# Shaping a nanobody against a DUF2750 domain-containing protein

The target, a DUF2750 domain-containing protein from Paenibacillaceae: MNKKEFEAVIKLPANVRYEYFIKKVADYEEVWGLYDNGWAVTSDPNGDLLLPFWPKKEFAEACAIEEWKNYNAESIDLSGFIEEFLPQLKKDGIKPSIFFNNDDSAVLEVNTLIEDIETEFEKY

The starting nanobody: QLQLVESGGGLVQAGGSMRLSCAASGSFIFFRMGWHRQAPGKQRELVAAIDLGSTEYDDSVKGRFTISRDNTKNTVYLQMNSLKVEDTAVYYCARLSPVSNVADYWGQGTQVTVSS

Predicted complex (target, then binder):
């Protein structure tokens, strides 16, 4: 991905970055997170835990700053994401935070994320 | 539902070796996996753990035990060498929560008995 495309995408509104995420994840069948002896988490103002996911490695790497500067971008295959990872997040009461750009993200319920990915798969 | 099934335990002489296996019904490549043990009258303790590229060992087993995994078989192993009587315990395989490192799924356990 070239530098101009990268910079344009990260400036998109969170709902548009979410749609980008759904399309790329369904197409490339992989998801990215930040990892350092555990997956990176944050919390919202209410104290609810959020786990961030990105559609591509470079977007995750751009968020490996400050408290996450020692984290590495690691990929998750789509089947493992849907079948094992997301169900565990739901069990733990952790919400997926989609395509954080150092400003905001789309935060949703696990089941909604699964449904949106599966619906996008049906187009292929 | 993830299922973890341990095998390979039994009776072994002190100084001997044994390999435990833990077969998972689904992928664990993105999770931290652990071997724990519980000796009679003691609390369950973490023995070894493995994640994407690192391993961790309790001090009592360093240099004697090796954790490894085969992601194509969804299997985690514990190679135990130079066994001591104090290694006698029920050994449990566990998958750890991606955020807390607390075990969310446990196997049934396999008994290891080390005789002098």
């Amino acid at each position: 991905m070239n530098k101009k495309e990268f910079e344009a995408v990260i400036k998109l509104p969170a709902n548009v970055r979410y749609e980008y995420f759904i399309k790329k994840v369904a197409d490339y069948e992989e998801v990215w997170g930040l990892y350092d002896n555990g997956w990176a988490v944050t919390s919202d103002p209410n104290g609810d835990l959020l786990l961030p996911f990105w559609p591509k490695k470079e977007f995750a790497e751009a968020c490996a700053i400050e408290e996450w500067k020692n984290y590495n971008a690691e990929s998750i295959d789509l089947s493992g994401f849907i079948e094992e990872f997301l169900p565990q997040l739901k069990k733990d009461g952790i919400k997926p935070s989609i395509f954080f750009n150092n400003d905001d993200s789309a935060v949703l319920e696990v089941n909604t994320l699964i449904e949106d990915i599966e619906t996008e798969f049906e187009k292929y | 539902q993830l299922q973890l099934v341990e095998s390979g335990g039994g009776l072994v002489q002190a100084g001997g070796s044994m390999r435990l296996s833990c077969a998972a019904s689904g992928s664990f490549i993105f999770f931290r996996m652990g071997w724990h043990r519980q000796a009679p009258g003691k609390q369950r303790e973490l023995v070894a753990a493995i994640d994407l590229g690192s391993t961790e060992y309790d001090d009592s087993v360093k240099g004697r035990f090796t954790i490894s995994r085969d992601n194509t078989k969804n299997t985690v192993y514990l190679q135990m060498n130079s066994l001591k009587v104090e290694d006698t315990a029920v050994y449990y395989c566990a998958r750890l929560s991606p955020v807390s490192n607390v075990a969310d799924y446990w196997g049934q356990g396999t008994q290891v008995t080390v005789s002098s």

The target site combines aromatic and aliphatic residues, including Tyr35, Trp39, Ile76, Phe85, Leu89 and Ile94, with polar Gln88 and acidic Glu74, Asp77, Glu84 and Asp92. The nanobody meets it with three loops, CDR1, CDR2 and CDR3. Numbering runs sequentially along each chain, without an antibody scheme.

All structures and outcomes here are computed predictions about the interface, not measurements. Each candidate is compared with its parent, the best design so far.

## 1. Positions 30 and 51

Problem: In CDR1, Phe30 rests against target Ile76, Asp77 and Phe85, and its backbone hydrogen-bonds to Trp39. In CDR2, Asp51 touches and hydrogen-bonds to target Tyr35. What happens with valine in place of Phe30 and leucine in place of Asp51?

Solution: The candidate ranks worse, and the parent stays. No reliable pose emerges. Leucine cannot make aspartate's hydrogen bond, but either change could be responsible.

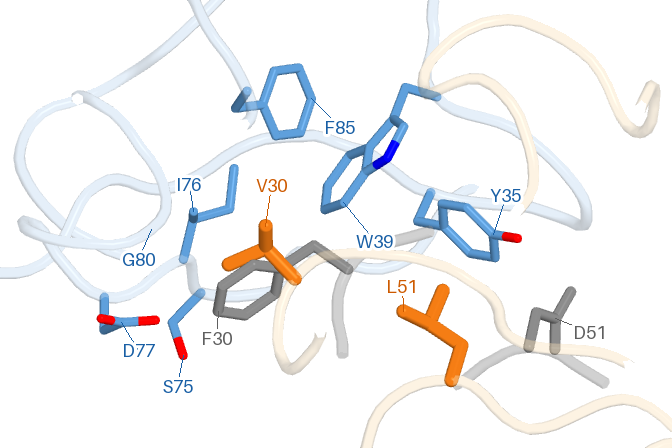
Valine in place of Phe30 and leucine in place of Asp51, with old side chains gray, new ones orange, and target residues including Tyr35, Trp39 and Phe85 blue. Only one of the repeated predictions is pictured each time, with dashes for its possible hydrogen bonds; a bond that most other predictions lack is treated as absent in the text.

## 2. Positions 98 and 99

Problem: In CDR3, Pro98 lies against target Phe85 and Gln88 and shares a backbone hydrogen bond with Trp39. Binder Val99 touches target Val41 and Ile94. What about isoleucine in place of Pro98 and leucine in place of Val99?

Solution: Computed binding is about level, so the parent remains. Ile98 contacts target Phe85, Gln88, Leu89 and Ile94, and its backbone bonds to Asp92 instead of Trp39. Leu99 meets target Leu49 and Ile94. The new contacts may simply offset those lost.

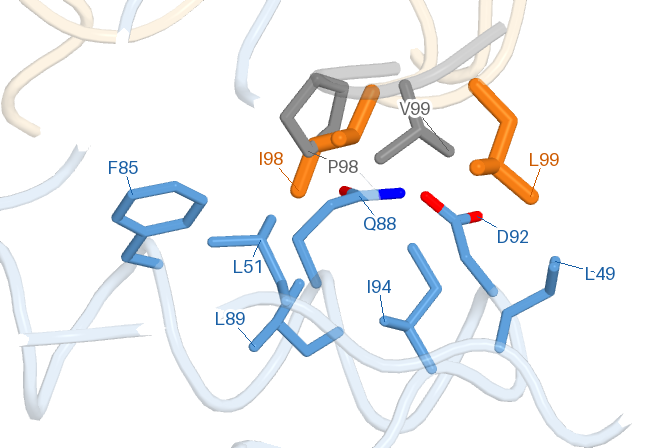
Isoleucine in place of Pro98 and leucine in place of Val99, with target Leu49, Phe85, Leu89 and Ile94.

## 3. Position 105

Problem: Tyr105 in CDR3 only grazes target Gln88 and Lys91. What does serine in place of Tyr105 do?

Solution: Computed binding goes down, and the change is dropped. The pose is uncertain, and such faint contacts do not explain the loss. The ring may help support the loop.

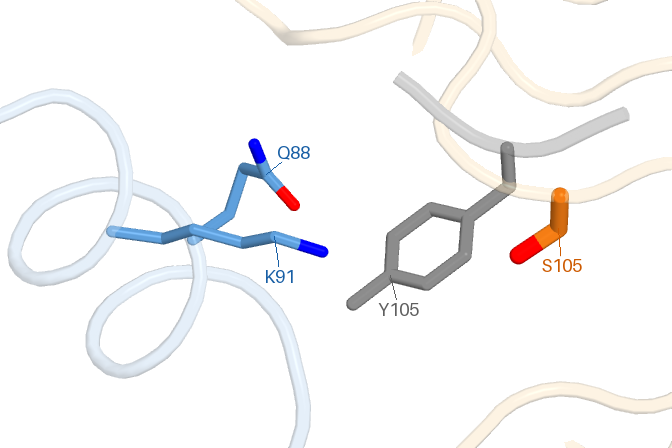
Serine in place of Tyr105, with target Gln88 and Lys91.

## 4. Position 30

Problem: Binder Phe30 sits against target Ile76, Asp77 and Phe85. How does leucine in place of Phe30 fare?

Solution: This candidate is expected to be a weaker binder and is set aside. It cannot be placed with confidence. Leucine is also hydrophobic, but its branched shape may fit less well than a flat ring.

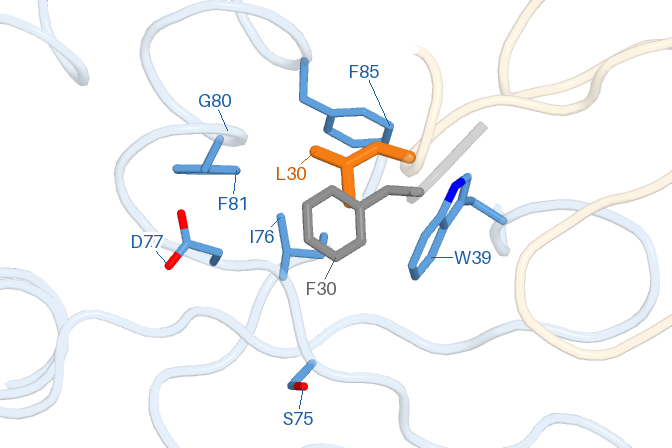
Leucine in place of Phe30, with target Trp39, Ile76, Asp77 and Phe85.

## 5. Position 98

Problem: Binder Pro98 contacts target Phe85 and Gln88. What follows from aspartate in place of Pro98?

Solution: The result is a predicted loss, so proline stays. There is no dependable structure, but a negative charge probably suits neither hydrophobic Phe85 nor nearby Asp92 on the target.

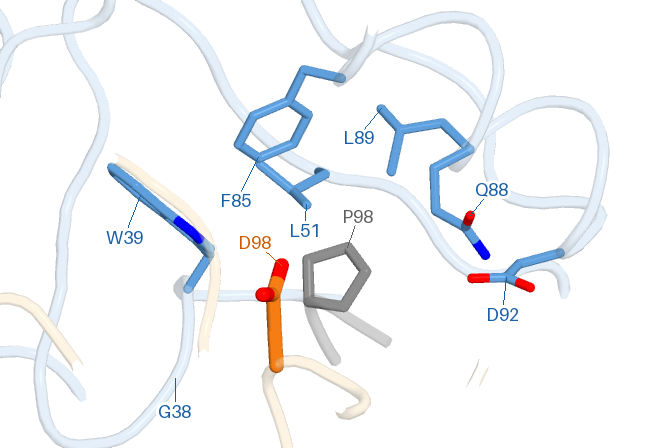
Aspartate in place of Pro98, overlaid on the parent's pose, with target Phe85, Gln88 and Asp92.

## 6. Position 95

Problem: Arg95 in CDR3 forms a salt bridge with target Glu84 and a hydrogen bond with Gln88. How does lysine in place of Arg95 compare?

Solution: It ranks worse, has no settled pose and is discarded. Lysine keeps the charge, so arginine's reach and its broad, hydrogen-donating tip may be needed to engage both partners.

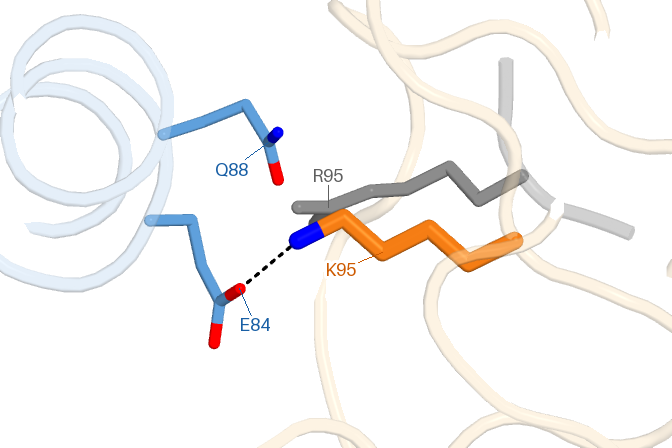
Lysine in place of Arg95, with target Glu84 and Gln88.

## 7. Positions 53 and 104

Problem: Gly53 in CDR2 has no consistent target contact. Asp104 in CDR3 touches and hydrogen-bonds to target Gln88, close to Asp92. What comes of glutamine in place of Gly53 and serine in place of Asp104?

Solution: Computed binding goes up sharply, and this becomes the parent. Gln53 lies against target Tyr35 and bonds to the backbone of Asn37. Ser104 keeps the bond to target Gln88, and its backbone bonds to Lys91. Binder Leu52 loses touch with target Glu74. Added contacts and relief of charge repulsion may both help, but this candidate cannot separate them.

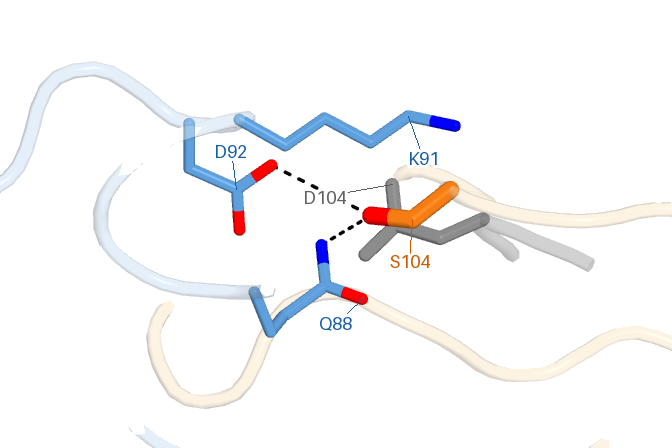
Serine in place of Asp104, with target Gln88, Lys91 and Asp92.

## 8. Positions 31 and 53

Problem: Phe31 in CDR1 leans on target Glu84, Phe85 and Gln88, while binder Gln53 engages target Tyr35 and Asn37. What about arginine in place of Phe31 and tryptophan in place of Gln53?

Solution: The predicted loss is large, and neither change is kept. No trustworthy pose shows why. Lost aromatic packing at 31 or excess bulk at 53 could each contribute.

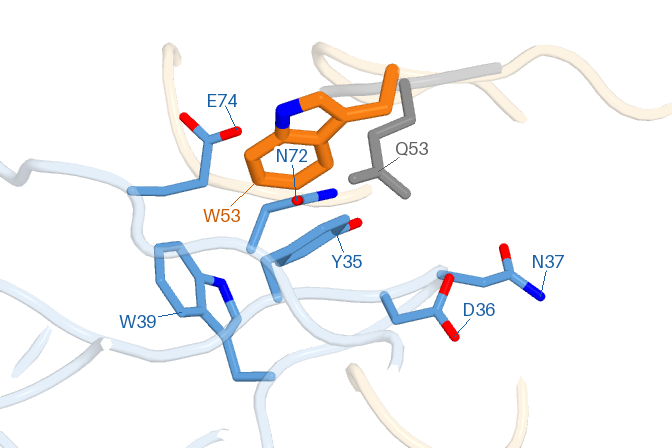
Tryptophan in place of Gln53, overlaid on the parent's pose, with target Tyr35, Asn37 and Glu74.

## 9. Position 97

Problem: Ser97 in CDR3 hydrogen-bonds to target Asp92. What is the effect of aspartate in place of Ser97?

Solution: The candidate ranks far worse, so serine stays. Its placement is unresolved, but the change probably turns a hydrogen bond into repulsion between two acids.

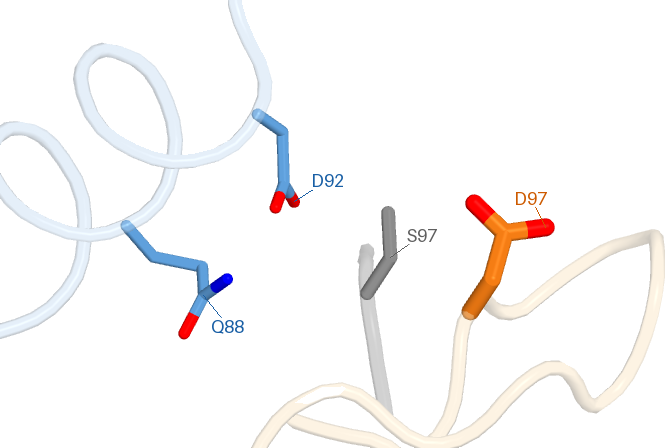
Aspartate in place of Ser97, overlaid on the parent's pose, with target Gln88 and Asp92.

## 10. Position 30

Problem: Binder Phe30 still touches target Ile76, Asp77 and Phe85, with its backbone bonded to Trp39. What happens with glycine in place of Phe30?

Solution: A large predicted gain makes this the parent. Gly30 keeps only the backbone bond, but other binder residues add contacts: Ile29 with target Ile76, Leu52 with target Glu74, and Gln53 with the backbone of target Tyr35. Having no side chain, or a more flexible backbone, may let the loops settle in a way that valine and leucine do not allow.

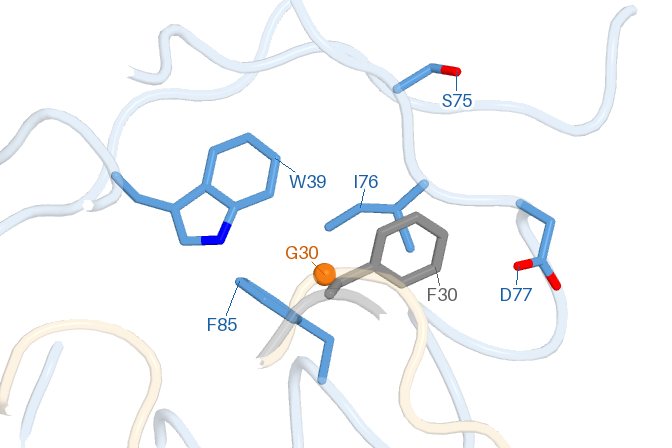
Glycine in place of Phe30, with target Trp39, Ile76, Asp77 and Phe85.

## 11. Position 53

Problem: Binder Gln53 now rests on target Tyr35 and hydrogen-bonds to its backbone and to Glu74. What does glycine in place of Gln53 do?

Solution: Computed binding goes down, and glutamine is retained. Gly53 makes no lasting contact with the target. This single change suggests that glutamine's packing and hydrogen bonds contribute in their own right.

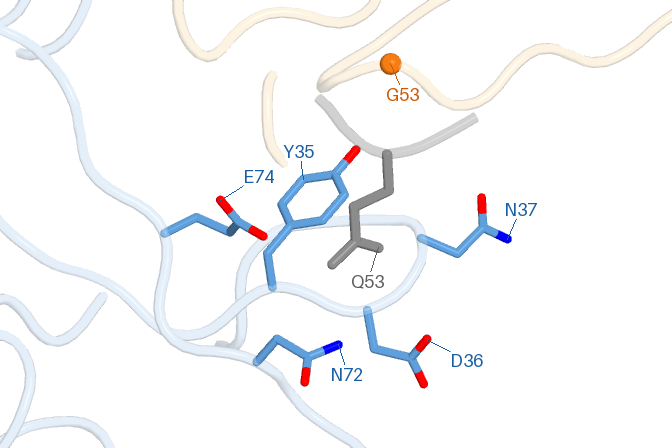
Glycine in place of Gln53, with target Tyr35, Asn37 and Glu74.

## 12. Positions 29 and 99

Problem: Ile29 in CDR1 touches target Ile76, and binder Val99 touches target Val41 and Ile94. How do serine in place of Ile29 and leucine in place of Val99 fare?

Solution: The pair ranks worse, leaving the parent unchanged. Ser29 trades the packing for a hydrogen bond to the backbone of target Asp77, while Leu99 keeps valine's partners. Lost hydrophobic contact at 29 is the likelier cause, though this candidate alone cannot establish that.

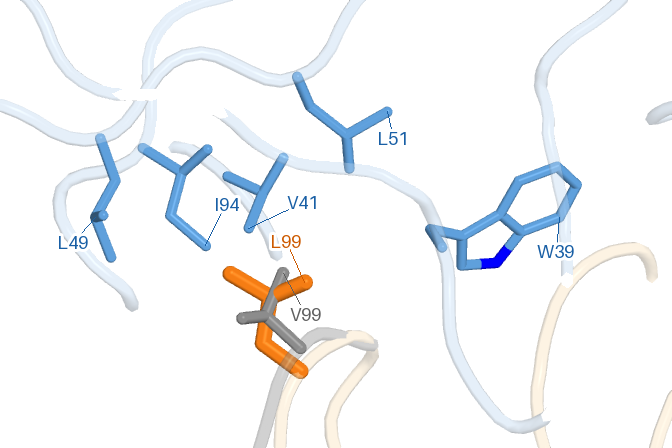
Leucine in place of Val99, with target Val41, Leu49 and Ile94.

## 13. Position 95

Problem: Binder Arg95 still pairs with target Glu84 and bonds to Gln88. What about alanine in place of Arg95?

Solution: The candidate is expected to be a much weaker binder, and arginine stays. No clear pose is found. Alanine can make neither interaction, which fits the idea that this spot needs both charge and hydrogen bonding.

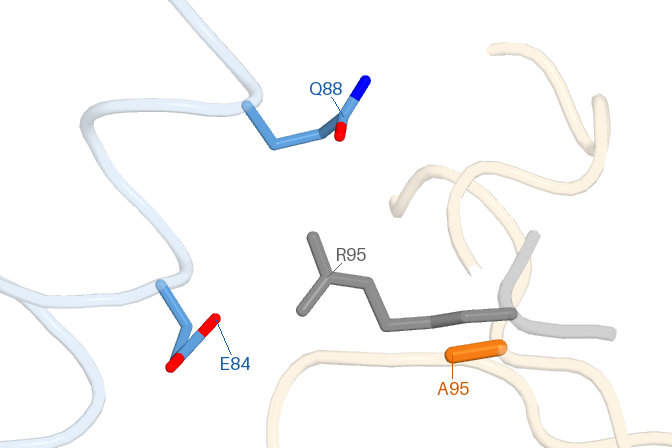
Alanine in place of Arg95, with target Glu84 and Gln88.

## 14. Position 99

Problem: Binder Val99 sits against target Val41 and Ile94. What does leucine in place of Val99 do alone?

Solution: The ranking is essentially unchanged, and valine remains. Leucine touches the same residues, so this patch seems to accept either aliphatic side chain. That points to Ser29 as the source of the predicted loss in candidate 12.

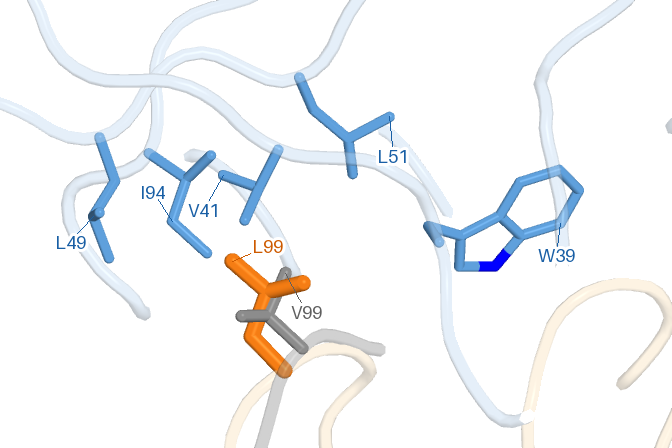
Leucine in place of Val99, with target Trp39, Val41 and Ile94.

## 15. Positions 96 and 98

Problem: Leu96 in CDR3 has no persistent target contact, while binder Pro98 now meets target Phe85, Gln88 and Leu89. What follows from tyrosine in place of Leu96 and isoleucine in place of Pro98?

Solution: The candidate is expected to be a stronger binder and becomes the parent. Ile98 keeps proline's partners and adds a backbone hydrogen bond to target Asp92, plausibly through the amide hydrogen that proline lacks. Tyr96 makes no regular contact but might shape the loop. Neither earns sole credit, especially as Ile98 brings no net gain in candidate 2.

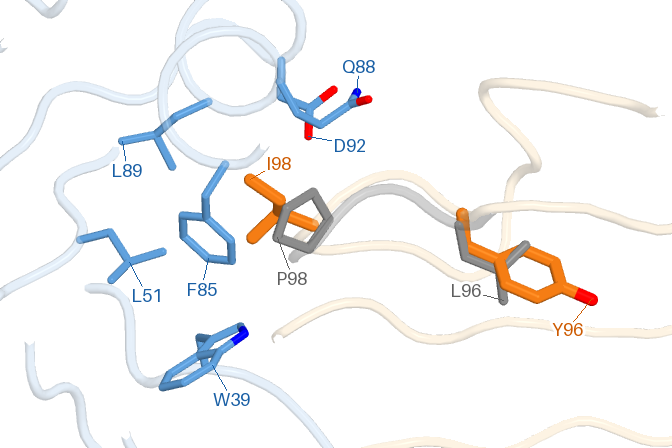
Tyrosine in place of Leu96 and isoleucine in place of Pro98, with target Phe85, Gln88, Leu89 and Asp92.

## 16. Positions 30 and 52

Problem: Binder Gly30 bonds through its backbone to target Trp39. In CDR2, Leu52 contacts target Tyr35, Trp39 and Glu74. What about arginine in place of Gly30 and isoleucine in place of Leu52?

Solution: Computed binding goes down steeply, and the parent stands. Arg30 loses the backbone bond but touches target Trp39, forms a salt bridge with Glu74 and bonds to the backbone of Ser75. Binder Ile52 keeps leucine's partners. These contacts do not readily explain the loss. Bulk at 30 may undo the fit that glycine allows, or altered branching at 52 may matter.

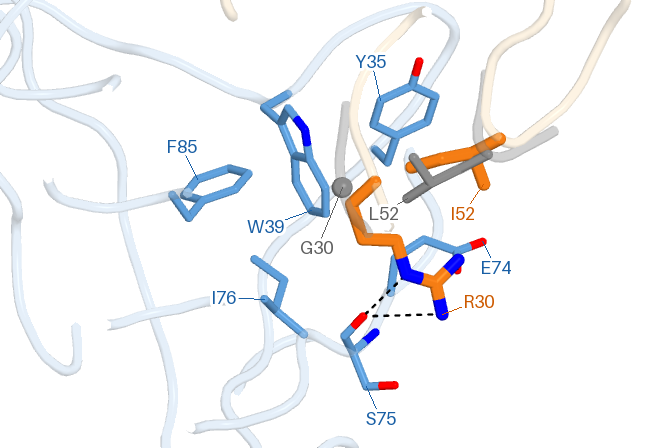
Arginine in place of Gly30 and isoleucine in place of Leu52, with target Tyr35, Trp39, Glu74 and Ser75.

## 17. Positions 27 and 51

Problem: Ser27 in CDR1 lightly brushes target Asp77, Gly80 and Glu84, and binder Asp51 hydrogen-bonds to target Tyr35. What happens with arginine in place of Ser27 and tyrosine in place of Asp51?

Solution: The candidate ranks far worse and is dropped. Without a credible pose, the cause stays open. Both changes add bulk, and the second may break the bond to target Tyr35.

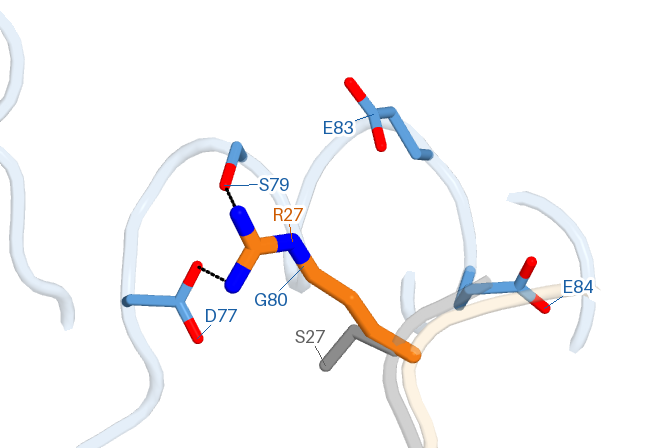
Arginine in place of Ser27, with target Asp77, Gly80 and Glu84.

## What the predictions favor

The best design overall is candidate 15: QLQLVESGGGLVQAGGSMRLSCAASGSFIGFRMGWHRQAPGKQRELVAAIDLQSTEYDDSVKGRFTISRDNTKNTVYLQMNSLKVEDTAVYYCARYSIVSNVASYWGQGTQVTVSS

It ranks far better than the start and carries the new residues Gly30, Gln53, Tyr96, Ile98 and Ser104.

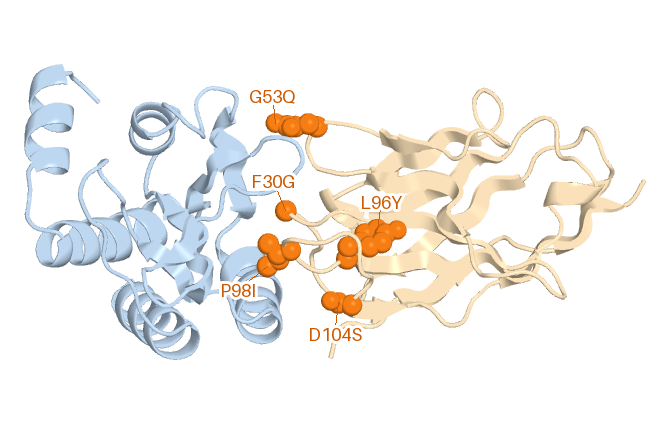
The final complex, with the target pale blue, the binder pale orange and side chains that differ from the start as orange spheres.

In CDR1, the predictions favor glycine at 30, its backbone bonded to target Trp39, between two hydrophobic residues: Ile29 against target Ile76, and Phe31 against target Glu84, Phe85 and Gln88. In CDR2, Asp51, Leu52 and Gln53 gather around target Tyr35, offering hydrogen bonds and packing, though only Gln53 is tested alone.

In CDR3, they favor arginine at 95 for target Glu84 and Gln88, and nonpolar side chains at 98 and 99 for target Phe85, Leu89 and Ile94. Small, neutral serines appear to suit 97 and 104, and binder Tyr105 is worth keeping despite its sparse contacts.

The predictions disfavor aspartate at 97 or 98 near target Asp92, lysine or alanine at 95, and probably serine at 29. New contacts at a changed residue are no guarantee of a predicted gain, because the fit of neighboring residues appears to matter as well.